User: The target is a tautomerase enzyme.

Target sequence: MSIIRLTVPSGSLGEKGRETVQRDLAEVLLRSEGAPDTPFFRAQLWSYLVELPAGAQTTAEDDAPRFLIDVTVPRGALSEEGKAGLVRDATATVLSAAGLTEADASRVWVLVHEQPDGTWGAGGSVIRYADLVANRPRAARRGLSRPRHRLGHTSSAVVSCPGRDQRAL

Starting binder: RRRRRRRDTPLQRRAVALKRSGGGADREELRSLRAQFAIMLAMFLAALRAASSSGSSSSAAAAGLSEEDVDFFRTMEELLRD

In silico complex, binder last:
């Protein structure tokens, strides 16, 4: 579960860089999270490219190009090593996409925003570990891990569910 | 090949290390990892739910989920339990 947003001045990425930078950043973030590299997990990694019109990005001193990478993850998604690797590799990815070298690395900032438990809403609901543990998701056990060889009906299929969410999930 | 063994993602290895350690800082990191896992699990269950609404079975295959996805969630749920 993650979001990576790259904000750049329009025209600051080369044409080839513009075409590939989102894929390359997504690969960096997926690798840094260490989750399975599958279509499902890839779909949970959202990428945004924001290209600003002329004059919309400055520093307090000048108009020299600056590249901002905002990474949003649930707290716990990245270890300290994972954050270090993410910052390093995302910086290198954007420098390459912009036709720049490590001499310009200070033009790239990477901010990691870690969402506390209870601050991630999805599908119209706030997600909390305590709620999911209390509800014990039966759909994950019943329909997924054992095609036809599942042990029979689990004793907790309905009675341990606090409602229809586990069954519908 | 090593596919026969359950696939050890970096995230699963991190969970094992945190549970084995038992230190105070690692307990806090483990709590954070559980919170992150809950979000992943919620999305996984939503995918199953969407497949059920379309009239297909609620199996992972019908939802377009791989065996690797299923194995990850089963393994992580076991690792993070208690």
């Amino acid at each position: 579960m993650s979001i990576i947003r790259l904000t750049v001045p329009s025209g600051s990425l080369g044409e080839k860089g513009r075409e590939t930078v989102q894929r390359d950043l997504a690969e960096v973030l997926l690798r840094s999270e260490g989750a399975p590299d599958t279509p499902f997990f890839r779909a949970q990694l959202w990428s945004y490219l924001v290209e600003l019109p002329a004059g919309a990005q400055t520093t307090a001193e000048d108009d020299a190009p600056r590249f901002l990478i905002d990474v949003t993850v649930p707290r716990g998604a990245l270890s300290e090593e994972g954050k270090a690797g993410l910052v390093r590799d995302a910086t290198a990815t954007v420098l390459s996409a912009a036709g720049l070298t490590e001499a310009d690395a200070s033009r790239v900032w990477v901010l990691v925003h870690e969402q506390p438990d209870g601050t991630w809403g999805a599908g119209g609901s706030v997600i909390r570990y305590a709620d999911l543990v209390a509800n014990r998701p039966r759909a994950a056990r019943r329909g997924l891990s054992r095609p036809r060889h599942r042990l029979g009906h689990t004793s907790s299929a309905v009675v341990s569910c606090p409602g229809r969410d586990q069954r519908a999930l | 090949r090593r596919r026969r063994r359950r696939r050890d993602t970096p995230l699963q290895r991190r969970a094992v290390a945190l549970k084995r350690s038992g230190g105070g800082a690692d307990r806090e990191e483990l709590r954070s990892l559980r919170a992150q896992f809950a979000i992943m699990l919620a999305m996984f269950l939503a995918a199953l739910r969407a497949a059920s609404s379309s009239g297909s079975s609620s199996s992972a295959a019908a939802a377009g989920l791989s065996e690797e996805d299923v194995d990850f969630f089963r393994t992580m749920e076991e690792l993070l339990r208690d």

Expert: All structures and outcomes here are computed predictions, untested by experiment.

User: The first design has L45F and L80F. Binder L45, in helix 2, rests on target A140, while L80, in helix 3, grazes target Y129. Is this an upgrade or a downgrade?

Expert: A large predicted downgrade, so the starting binder stays the parent. F45 touches target P137 and A140, but F80 has no stable partner. The binder shifts, losing contacts with target R75, G76 and Y129. The added bulk may displace it, though either ring could be responsible.

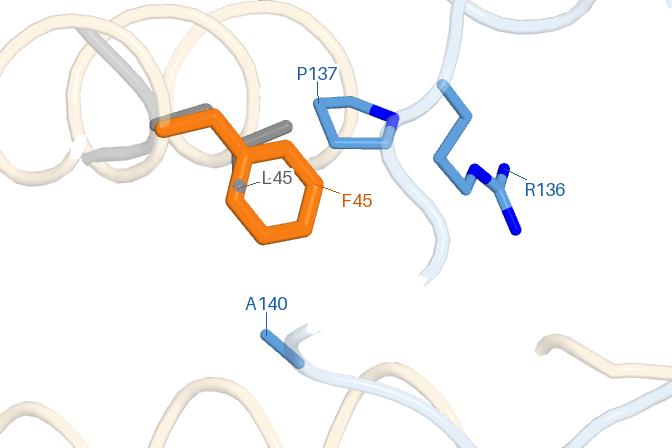
L45F near target R136, P137 and A140, with the old binder laid onto the new pose, the old side chain gray, the new orange and target residues blue. Here and below, any dashes link polar atoms that lie close in one sampled model; some don't hold up in repeat predictions, and the text doesn't count them.

User: Next are A35E and M43A in helix 2. A35 touches target D117, and M43 lies against target M1, Q44 and A122. True or false: this design and the parent bind about equally?

Expert: True in the prediction, and the parent stays. E35 forms a salt bridge with target R75 but sits near the negative D117, while A43 keeps only target M1. Gains and losses may cancel.

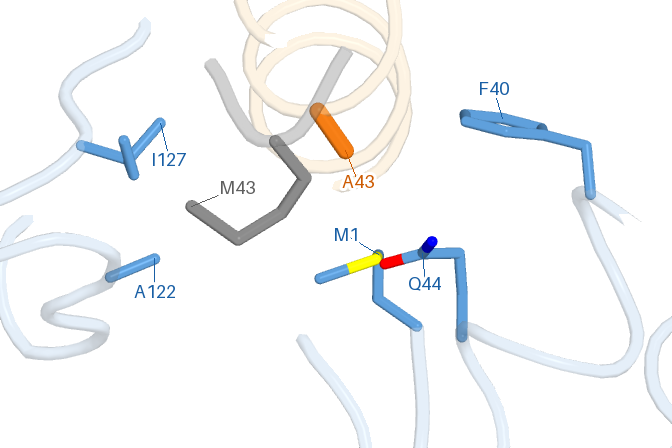
M43A with target M1, F40, Q44, A122 and I127.

User: Do S59Q and R74G strengthen or weaken the complex? Loop residue S59 has no lasting target contact; R74, in helix 3, touches target S145 near the like-charged R146.

Expert: Neither, as modelled, so neither is kept. Q59 and G74 make no stable target contact, although binder E77 gains a salt bridge with target R141. The arginine at binder position 74 seems dispensable.

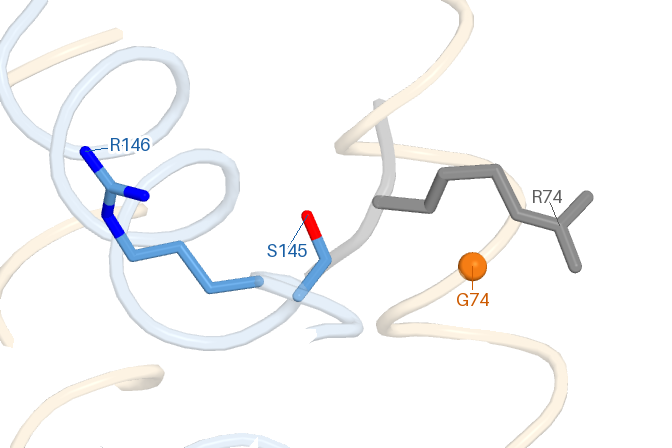
R74G with target S145 and R146.

User: Do R14Y and R74W gain affinity? R14, in helix 1, hydrogen-bonds to the backbone of target G76 and touches S79; R74 lies by target S145.

Expert: No, predicted affinity falls sharply, and both are dropped. W74 reaches target A140 and L144, but Y14 loses hold of the target, and binder L11 loses its backbone hydrogen bond to target G34. Loosening helix 1 is a plausible cause, though the tryptophan may contribute.

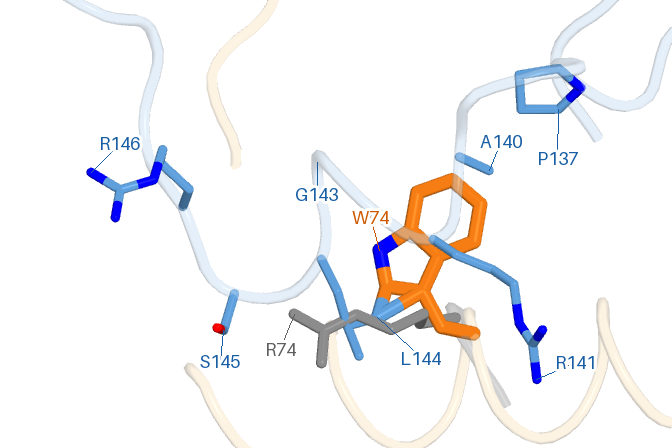
R74W with target P137, A140, R141, L144, S145 and R146.

User: Is L33P with L45F an upgrade or a downgrade? In helix 2, L33 brushes target G76 and L45 meets target A140.

Expert: A steep predicted downgrade, with no reliable pose, so the parent stands. Proline lacks the backbone NH a helix needs and may distort helix 2. However, L45F also appeared in an earlier setback, so proline cannot take all the blame.

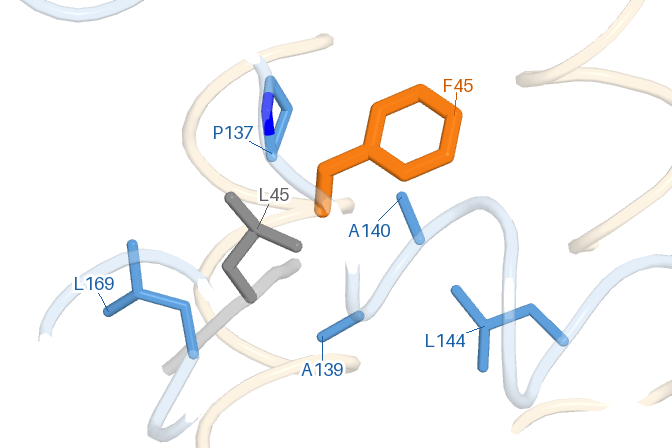
L45F laid onto the parent's pose, near target P137, A139, A140, L144 and L169.

User: Take V70A and R74M in helix 3, where V70 skims target L144 and S145, and R74 touches S145. Is it true that binding stays about equal?

Expert: True, by prediction; the parent is unchanged. A70 still skims target L144, and M74 lies against target R141 and L144. Removing the repulsion from target R146 may be offset by binder R81 approaching target R141.

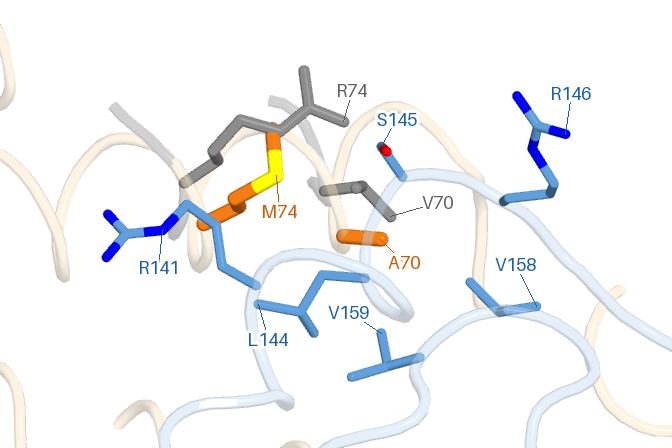
R74M and V70A with target R141, L144, S145 and R146.

User: Do T9V and L11Y strengthen or weaken the complex? Loop residue T9 hydrogen-bonds to the backbone of target G34 and touches P36. L11, in helix 1, bonds backbone to backbone with that glycine and touches target A35.

Expert: They are predicted to strengthen it, and this design becomes the parent. V9 gives up the hydrogen bond but stays on target P36. Y11 keeps the backbone bond and lies against target G34. Valine may suit the nonpolar proline, and glycine leaves room for a ring, but neither mutation is tested alone.

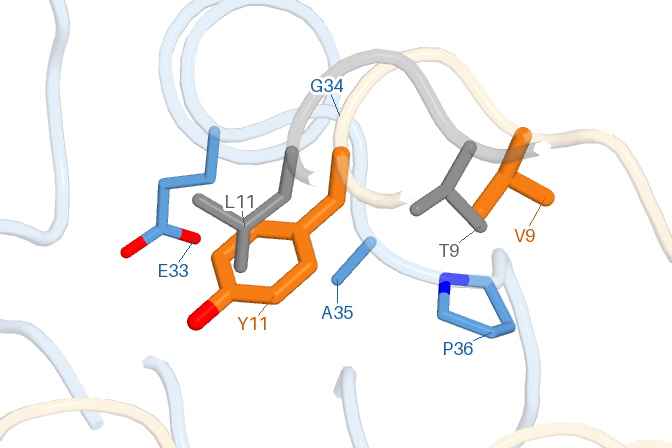
L11Y and T9V with target E33, G34, A35 and P36.

User: Do F44I and S66G gain affinity? F44, in helix 2, rests on target F40, and loop residue S66 lightly touches target T38.

Expert: No, expected affinity drops heavily, and both are discarded. No dependable pose emerges. Isoleucine may be a poor replacement for contact between aromatic rings, and glycine could loosen the binder's loop.

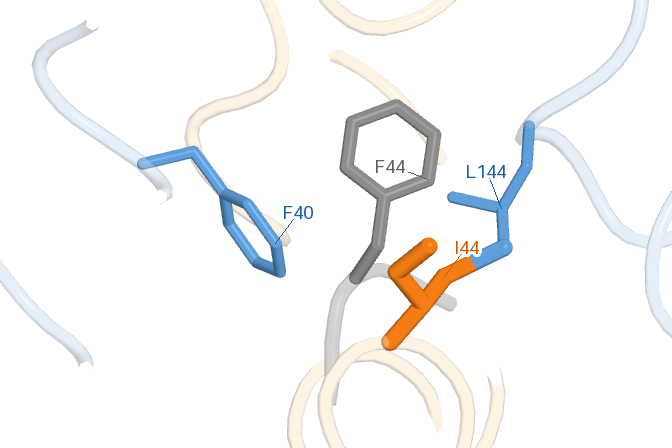
F44I with target F40 and L144.

User: With those same residues, F44 on target F40 and S66 by target T38, are F44L and S66A an upgrade or a downgrade?

Expert: A large computed downgrade, leaving the parent in place. L44 only grazes target F40 and A140, A66 has no stable contact, and binder residues 9 to 11 lose contacts with target G34 and P36. Both designs suggest that binder position 44 needs its ring, although both also remove S66.

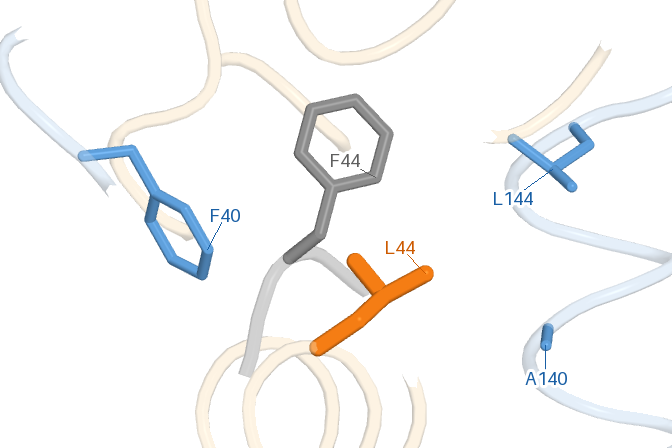
F44L with target F40, A140 and L144.

User: Consider R14Q and I39S. R14 bonds to target G76, and I39, in helix 2, nestles among target M1, P74 and I127. True or false: this binds about as well as the parent?

Expert: False; it is predicted to bind far worse, with no trustworthy pose, and is set aside. Serine is probably too small and polar for that hydrophobic patch, and glutamine may not replace arginine's hydrogen bond.

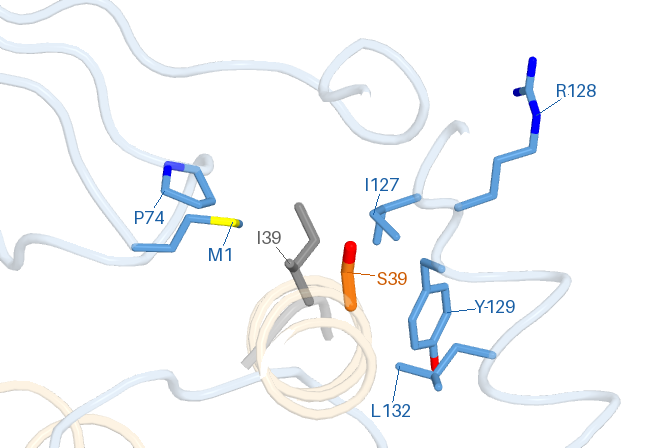
I39S with target M1, P74, I127, R128, Y129 and L132.

User: Do Q36S and R74E strengthen or weaken the complex? Q36, in helix 2, touches target P74, G76 and A77; binder R74 has no lasting target contact in this parent.

Expert: They strengthen the modelled complex, making this the new parent. S36 keeps the same partners, and E74 makes no stable contact. Binder M40 gains target M1, and binder M43 gains target F40 and A122, while some contact with target Y129 and L132 is lost. Serine may let helix 2 settle differently, and glutamate may suit the arginine-rich target, but their effects cannot be separated.

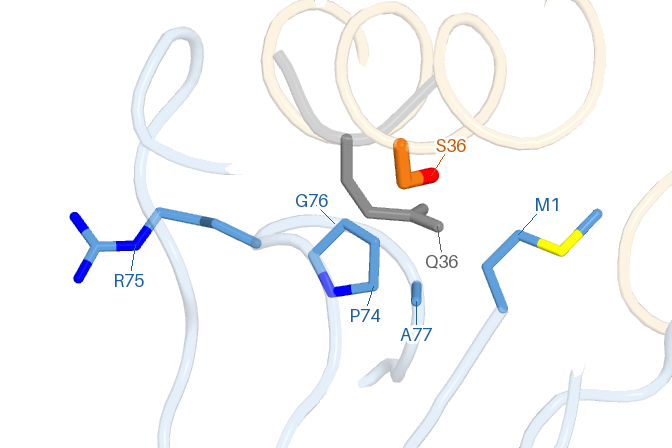
Q36S with target M1, P74, R75, G76 and A77.

User: Do S32Q and A35E, in helix 2, gain affinity? S32 touches target R75, and A35 touches target D117.

Expert: No, predicted affinity is about the same, and the parent stays. Q32 remains on target R75. E35 again forms a salt bridge with R75 while sitting near target D117, so attraction and repulsion probably balance.

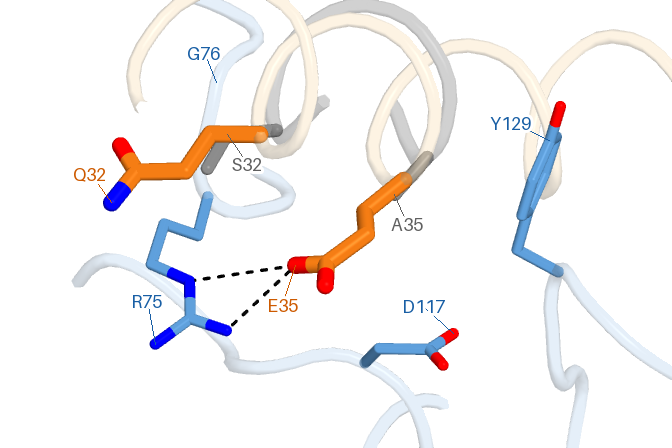
A35E and S32Q with target R75, G76, D117 and Y129.

User: Are L45I and F72Y an upgrade or a downgrade? L45 now brushes target R136, and F72, in helix 3, lies against target P36 and F41.

Expert: A major predicted downgrade, so neither is kept. I45 rests on target R136 and Y72 keeps the same partners, so these contacts do not explain it. The binder shifts, however: V9 leaves target A35 and P36, and Y11 loses its bond to target G34. The added hydroxyl or the altered branching might unsettle the fit.

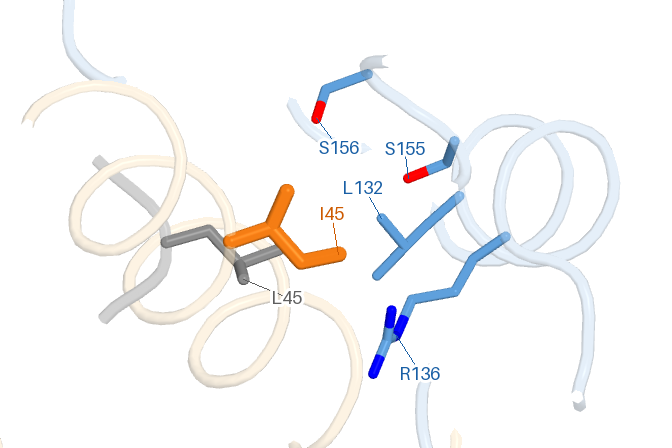
L45I with target L132, R136, S155 and S156.

User: Now take S32Q and L45R, with S32 on target R75 and L45 just reaching target R136. True or false: binding roughly matches the parent's?

Expert: True, as computed, and the parent is retained. Q32 stays on target R75, and R45 hydrogen-bonds to the backbone of target L132. Binder position 45 appears peripheral enough to accept a flexible, charged side chain.

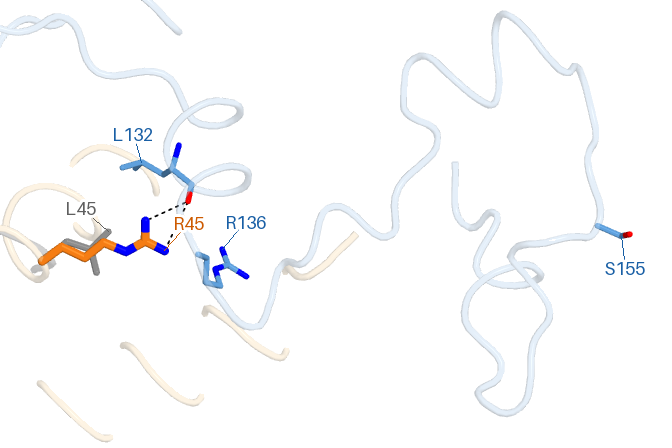
L45R with target L132, R136 and S155.

User: Do L33D and F72E strengthen or weaken the complex? L33 skims target G76, and F72 lies on target P36 and F41.

Expert: They weaken it greatly in the prediction, leaving no credible pose, and are dropped. Glutamate puts a charge against a nonpolar surface, which is probably costly, and aspartate may destabilize helix 2.

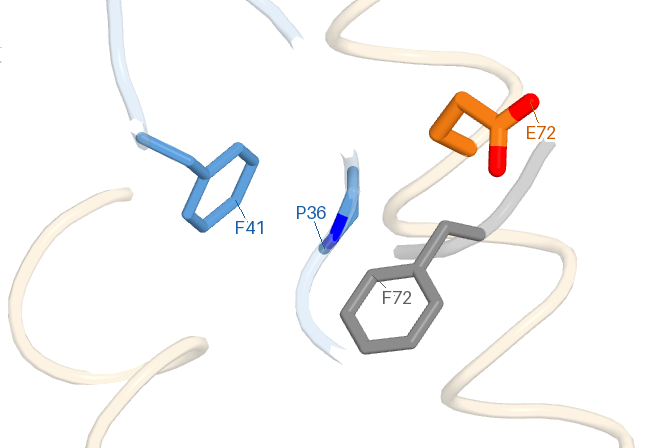
F72E with target P36 and F41.

User: Which design is best overall?

Expert: The one carrying T9V, L11Y, Q36S and R74E. It is predicted to bind far better than the starting binder, with a confidently modelled interface.

Its sequence: RRRRRRRDVPYQRRAVALKRSGGGADREELRSLRASFAIMLAMFLAALRAASSSGSSSSAAAAGLSEEDVDFFETMEELLRD

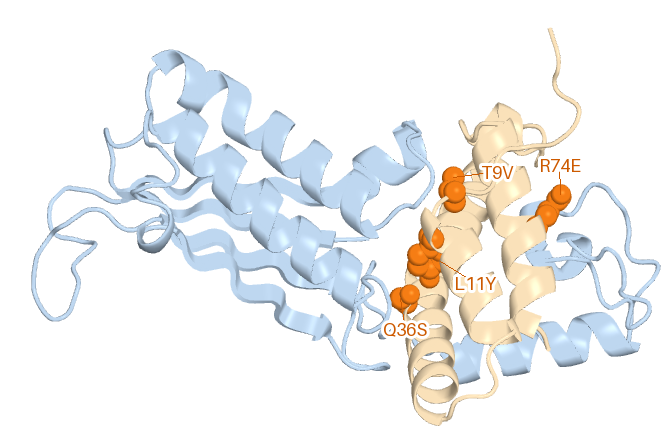
The whole final complex, with the target pale blue, the binder pale orange and side chains that differ from the start as orange spheres.

User: What does this target want from a binder?

Expert: The predictions favor a hydrophobic center. Binder I39, M40 and M43 cover the patch around target M1, P74 and I127, while phenylalanines at binder positions 44, 72 and 73 meet target F40 and F41. Around that center, they favor binder V9 and Y11 on target residues 34 to 36, R14 bonding to target G76, D69 bonding to target T38, and a small S36 paired with E74.

Binder positions 32, 35, 59 and 70 appear tolerant, and a salt bridge beside target D117 brings no evident gain. Since the mutations come in pairs, the warnings are inferences: avoid replacing binder R14, F44 or F72, making position 39 polar, putting proline or aspartate at 33, or placing phenylalanine or isoleucine at 45.